Researcher: Which surface of the target does this minibinder cover?

Modeller: It covers a largely hydrophobic β-sheet face and adjoining loops of a cupin domain-containing protein from Actinomycetes. Structures, and whether a mutation helps, harms or preserves binding, are computed rather than measured.

Researcher: The target sequence is: MSDENTGSTGEIQLDNGVFRVTRWTIQPNGVIPMHKHEYEYVVIPMVTDAMHVRNSDGTSIVADLEAGVSYTRAAGSEHEVSNPDGTDDIVFVEVERL

The 79-residue starting binder is: SSAEEKRRFDEFMENAGVGLAEMFPDSDKDLKELLKRVQPLAIPEMGFEPLGLSEKDIDAKADALVVKLKAKLAAKKAQ

Predicted complex (target, then binder):
């Protein structure tokens, strides 16, 4: 599923009820709007880039993504992620444990 | 070169697999399925051309990687 108004797309690659694999792309100046992660997940960056994260409590960080270097996240985070001032797409694969 | 591209692809998959293995430590079946699904997703984004891999080759690579990742996790826990 994509949302052209946000400049980001999420394309589900597999959902078998045990895990869900989604490929995310965030265009320059694009955003994945505020969302809450109901499940723990793995992020697998496809490119090396800086991803801006704004948490629901208003705090912000820059996540330095390194291509191929996966990391895990616990369920429950609520944030918006964005690609401000970038010249290239941010691309990562997200694997949720349902 | 083809050899270098294969090395970079293998390194990418190994690194990507660390997080997957950490999340699915008790199910080799789920880990293998995830590794097989990630392989084709990595090729376009890394600039790797398709390696001409058959389904059998993909399956065999996933089996080998599961073994390697479990060994890495075991070694990490021993430290």
């Amino acid at each position: 599923m994509s949302d052209e108004n946000t400049g980001s797309t999420g394309e589900i690659q597999l959902d078998n009820g045990v895990f869900r694999v989604t490929r995310w792309t965030i265009q320059p100046n694009g955003v994945i709007p505020m969302h809450k992660h109901e499940y723990e997940y793995v992020v697998i960056p496809m490119v090396t880039d800086a991803m801006h994260v704004r948490n629901s409590d208003g705090t912000s960080i820059v996540a330095d993504l390194e291509a191929g270097v996966s990391y895990t996240r616990a369920a429950g985070s609520e944030h918006e992620v964005s690609n401000p001032d970038g010249t290239d797409d941010i691309v990562f694969v997200e694997v949720e444990r349902l | 070169s083809s050899a270098e591209e294969k090395r970079r692809f293998d390194e990418f998959m190994e690194n990507a697999g660390v997080g997957l293995a950490e999340m699915f430590p008790d199910s080799d079946k789920d880990l293998k399925e995830l590794l097989k699904r990630v392989q084709p997703l990595a090729i376009p984004e890394m600039g790797f051309e398709p390696l001409g891999l058959s389904e059998k080759d993909i399956d065999a690579k996933a089996d080998a990687l599961v073994v390697k990742l479990k060994a890495k996790l075991a070694a990490k826990k021993a430290q």

How do they meet?

Modeller: Binder helix 1 lies across target Val42 and Ile44, hydrogen bonding to target Gly68, Ser70 and Arg97. Helix 2 reaches from target Phe19 to Arg23.

Researcher: What do the binder mutations D30A, I43M and E45S do together?

Modeller: Predicted binding is essentially unchanged, so the start remains the running best. Ala30 still touches target Phe19, and position 43 has no lasting contact. Ser45 replaces a salt bridge to target Arg23 with a hydrogen bond and loses target Val91, suggesting the charge pair is dispensable.

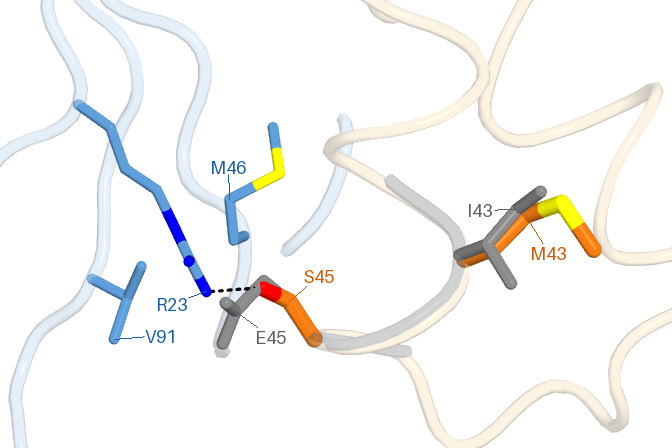
E45S and I43M are shown with target Arg23, Met46 and Val91, with old side chains gray, new ones orange and target residues blue. These views use one predicted model apiece and draw its polar contacts as dashes; the discussion ignores those that don't recur across predictions.

Researcher: What about L41F, in helix 2?

Modeller: Predicted affinity falls, and leucine stays. The ring keeps target Gln13 but trades target Val93 for Val21, while binder Met23 shifts from target Thr72 to Val95. Phenylalanine may be too bulky here.

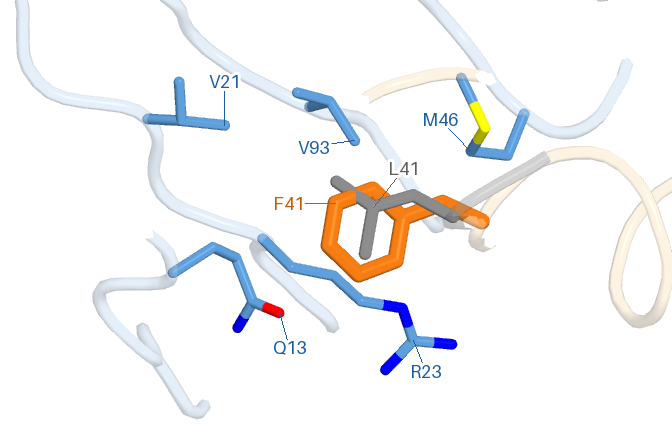
L41F appears among target Gln13, Val21 and Val93.

Researcher: And P44A, further along that helix?

Modeller: Predicted affinity rises, making this the running best. Neither residue steadily contacts the target, so contacts don't explain it. Alanine may stabilize the helix by restoring the backbone hydrogen-bond donor that proline lacks.

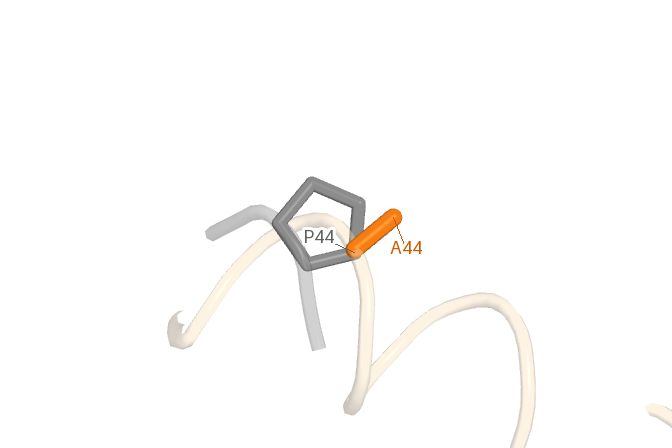
P44A is shown with no target residue nearby.

Researcher: What does V18D add in helix 1?

Modeller: The design is level by the score, so the mutation is set aside. Both side chains only graze target Ser70.

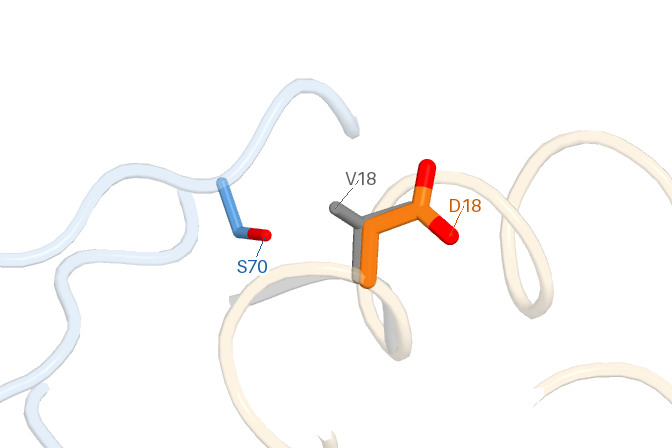
V18D sits beside target Ser70.

Researcher: Suppose V18D comes with K6E and R37L?

Modeller: This step is computed to be favorable, and all three carry forward. In the preceding design, binder Arg37 touches target Gln13 and Leu14 and hydrogen bonds to the former's backbone. Leu37 gives up that bond, keeps both neighbors and adds target Val21, while binder Phe24 gains target Val95. Positions 6 and 18 make little or no contact. Leucine plausibly suits this nonpolar patch, though its contribution isn't isolated.

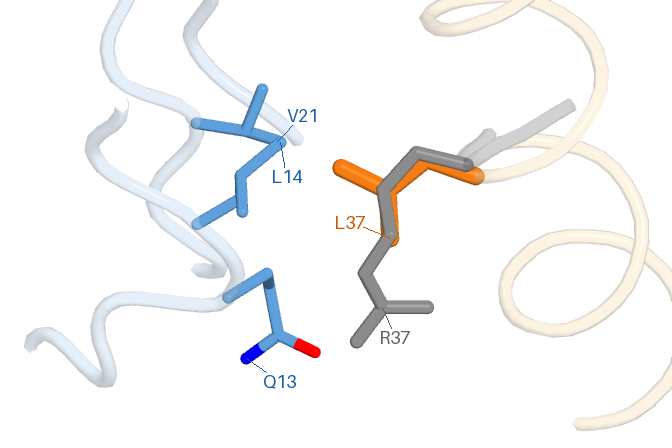
R37L faces target Gln13, Leu14 and Val21.

Researcher: How do E22Y, F24R and E33D fare?

Modeller: Predicted binding is greatly reduced, and they are dropped. Tyr22 rests on target Thr72, but Arg24 exchanges packing against target Phe19, Val95 and Arg97 for a backbone hydrogen bond to that arginine. Asp33 loses target Phe19, and binder Leu20 and Met23 shed contacts too. Placing a charge in a hydrophobic cluster is a likely cost.

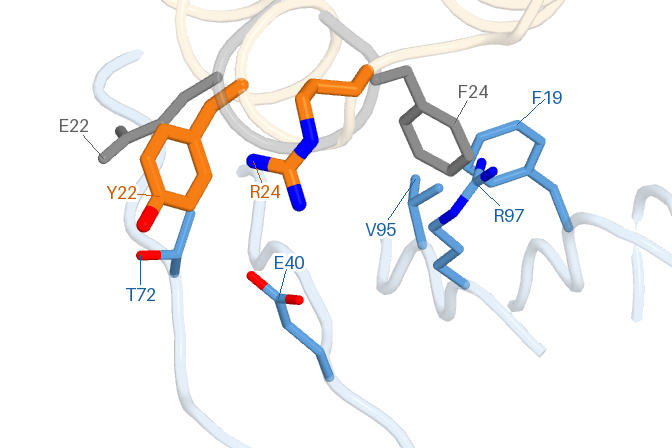
F24R and E22Y appear with target Phe19, Thr72, Val95 and Arg97.

Researcher: What about P25A, P40K and P50G?

Modeller: The result is superior by the score and becomes the running best. Loop positions 25 and 50 and helical position 40 make no persistent target contact, before or after. Elsewhere, binder Asp26 gains a salt bridge to target Arg97 and binder Glu33 reaches target Leu14, while binder Leu37 leaves target Gln13. Removing the prolines may let the backbone settle differently.

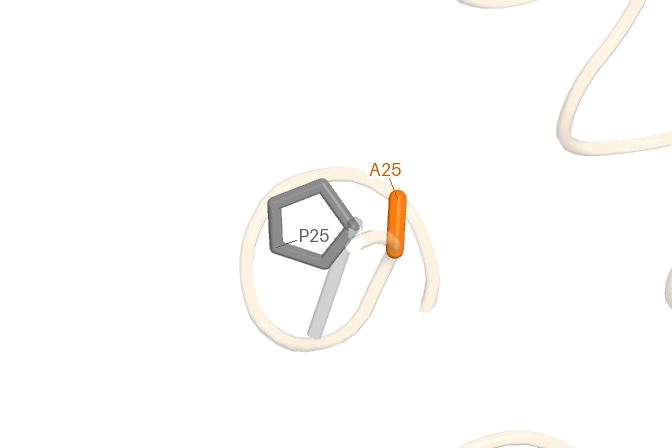
P25A is shown without target residues, none being close enough.

Researcher: Does D18E change anything?

Modeller: Predicted affinity holds steady, and Asp18 stays. The longer acid still only brushes target Ser70, and binder Glu22 loses target Thr72 at no apparent cost.

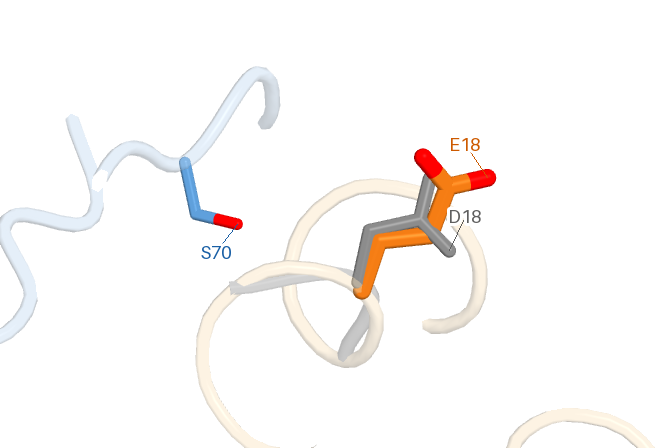
D18E lies near target Ser70.

Researcher: And E22M, F24L and D26G, around the end of helix 1?

Modeller: That step is computed to be unfavorable and isn't kept. Leu24 retains target Phe19 but loses target Val95 and Arg97, Gly26 forfeits the salt bridge, and Met22 scarcely reaches target Thr72. Binder Glu33 also loses its packing. Thinner coverage around target Arg97 may be responsible.

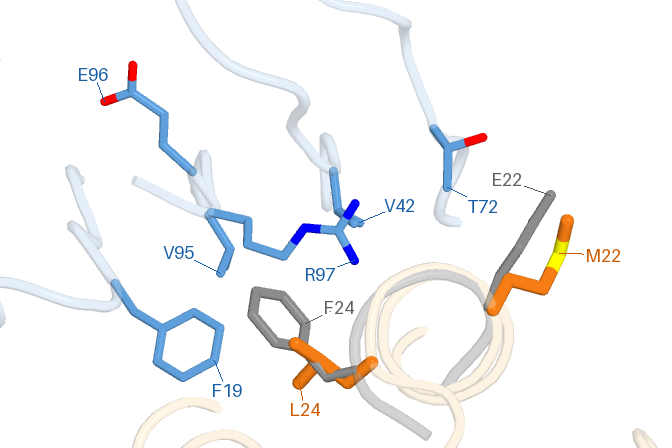
F24L and E22M are drawn with target Phe19, Thr72, Val95 and Arg97.

Researcher: What follows from D18V, A44K and K61R?

Modeller: Predicted binding is about the same, so the running best stands. Position 18 still skims target Ser70, while 44 and 61, the latter in helix 3, stay off the interface.

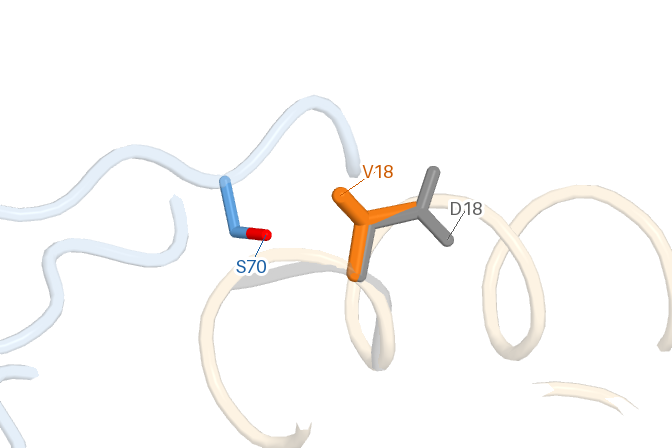
D18V is shown beside target Ser70.

Researcher: How about D30G, E33P and L41N, all in helix 2?

Modeller: Predicted affinity falls sharply, and none is retained. Gly30 hardly meets target Phe19, and Pro33 loses both target Leu14 and Phe19. Asn41 keeps target Val93 but hydrogen bonds to target Gln13 instead of packing against it. Glycine and proline could also destabilize the helix, though the effects can't be separated.

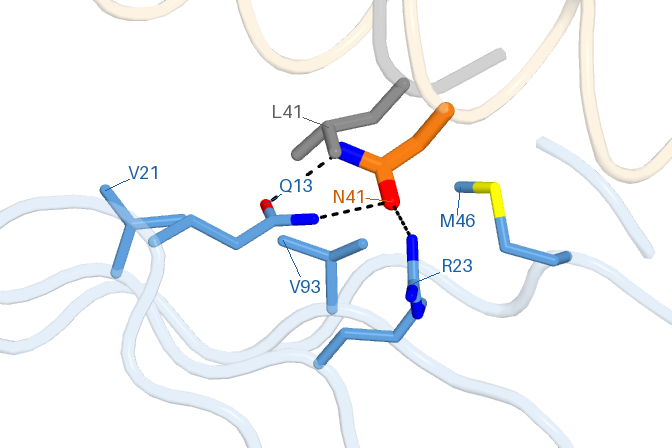
L41N appears with target Gln13, Val21 and Val93.

Researcher: And D30E alone?

Modeller: It roughly ties by the score, leaving Asp30 in place. Glu30 keeps target Phe19 and adds target Val18, while binder Glu33 loses target Leu14, perhaps an even exchange.

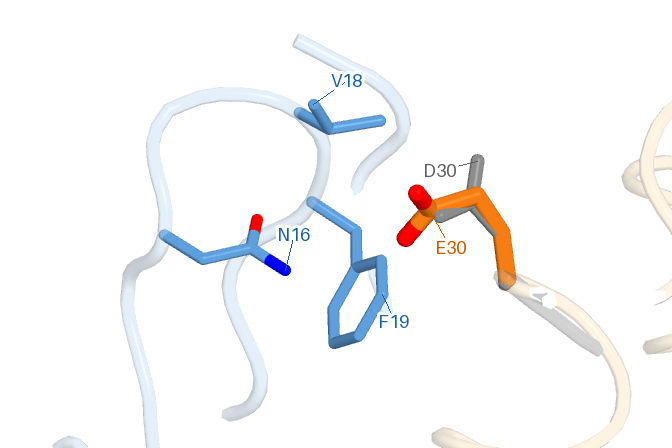
D30E lies by target Asn16, Val18 and Phe19.

Researcher: What do G19Y, E45Q and M46Y do?

Modeller: The design is inferior by the score and is discarded. Binder Gly19's backbone hydrogen bond to target Ser70 gives way to tyrosine packing against target Val42, Ser70, Tyr71 and Thr72. Gln45 merely touches target Arg23, without the salt bridge, and binder Tyr46 leans on target Met46. Binder Glu22 and Met23 lose target Thr72, and binder Phe24 loses target Val95, so Tyr19 may wedge its helix outward.

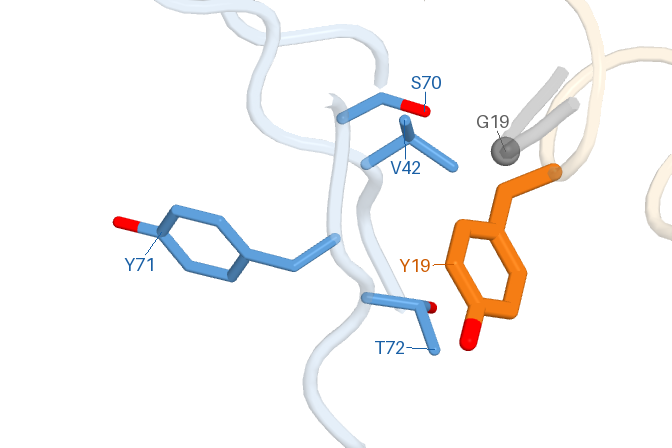
G19Y faces target Val42, Ser70, Tyr71 and Thr72.

Researcher: What about M23S, F24Y and L34F?

Modeller: These are computed to be strongly unfavorable and are left out. Tyr24 adds target Val42 and a hydrogen bond to target Val95's backbone, and Phe34 adds target Val21. But Ser23 keeps only its backbone hydrogen bond, losing methionine's packing across target Glu40, Tyr41, Val42, Thr72 and Arg97. That loss probably outweighs the gains.

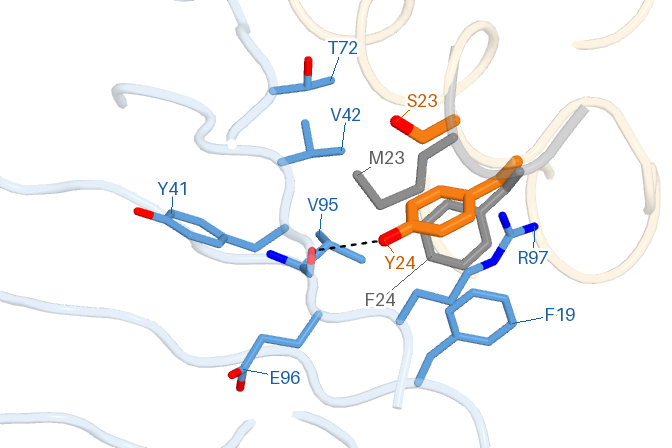
F24Y and M23S appear with target Phe19, Tyr41, Val42, Val95 and Arg97.

Researcher: And L34F with D26P and D30E?

Modeller: Predicted binding is much reduced, so the running best stays. Pro26 loses the salt bridge, Phe34 loses target Val95, and Glu30 only grazes target Phe19. Binder Met23 also releases target Arg97. Since D30E alone is neutral, the loop proline or the larger ring seems the likelier cause.

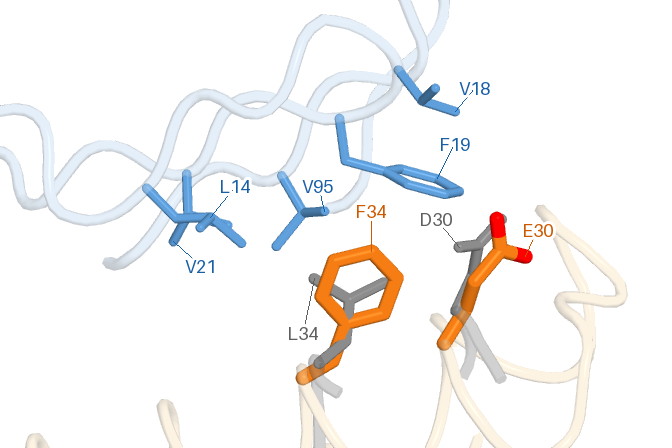
L34F and D30E are shown with target Val18, Phe19, Val21 and Val95.

Researcher: How do F12H, E33R and E45M compare?

Modeller: Predicted affinity barely moves, and they aren't adopted. His12 keeps target Ala67 but loses target Met46 and Gly68. Arg33 touches target Leu14 and Phe19 as glutamate does, despite the reversed charge. Met45 replaces the salt bridge with packing against target Arg23 and adds target Val93. Gains and losses may cancel.

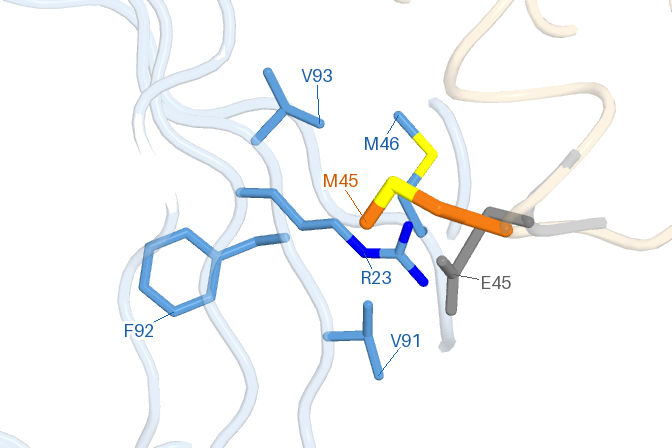
E45M sits among target Arg23, Met46, Val91 and Val93.

Researcher: Which design is best overall?

Modeller: The one carrying K6E, V18D, P25A, R37L, P40K, P44A and P50G. Its predicted binding is greatly improved over the start, and its interface is modelled with confidence. Its sequence is: SSAEEERRFDEFMENAGDGLAEMFADSDKDLKELLKLVQKLAIAEMGFEGLGLSEKDIDAKADALVVKLKAKLAAKKAQ

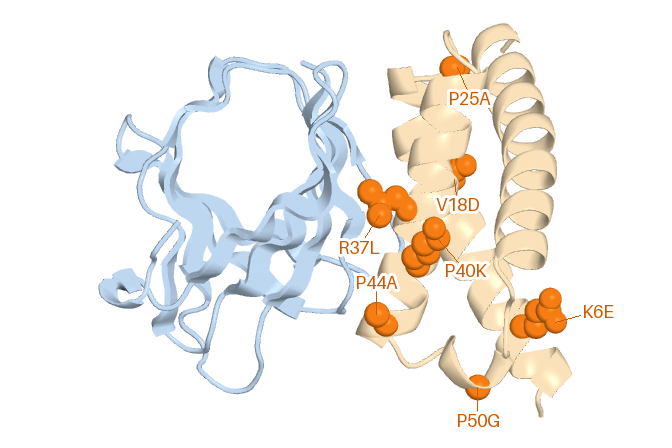
The final complex shows the target pale blue, the binder pale orange and mutated side chains as orange spheres.

Researcher: What does this target want from a binder?

Modeller: The predictions favor hydrophobic side chains that fit the sheet. Binder Leu20, Met23, Phe24 and Leu34 cover the region around target Phe19, Val42 and Val95, with a long side chain apparently preferred at 23 and a nonpolar ring at 24. Binder Leu37, Val38 and Leu41 extend that aliphatic surface. The small binder residues Ala16 and Gly19 let the backbone approach target Ser70, and binder Asp26 pairs with target Arg97. Binder positions 18 and 45 look tolerant.

The predictions also favor replacing prolines outside the contact surface, most clearly at 44. They disfavor phenylalanine at 41 and, on evidence from combined mutations only, bulk at 19 or 34, a short side chain at 23, charge at 24, losing the acid at 26, and helix breakers at 30 and 33.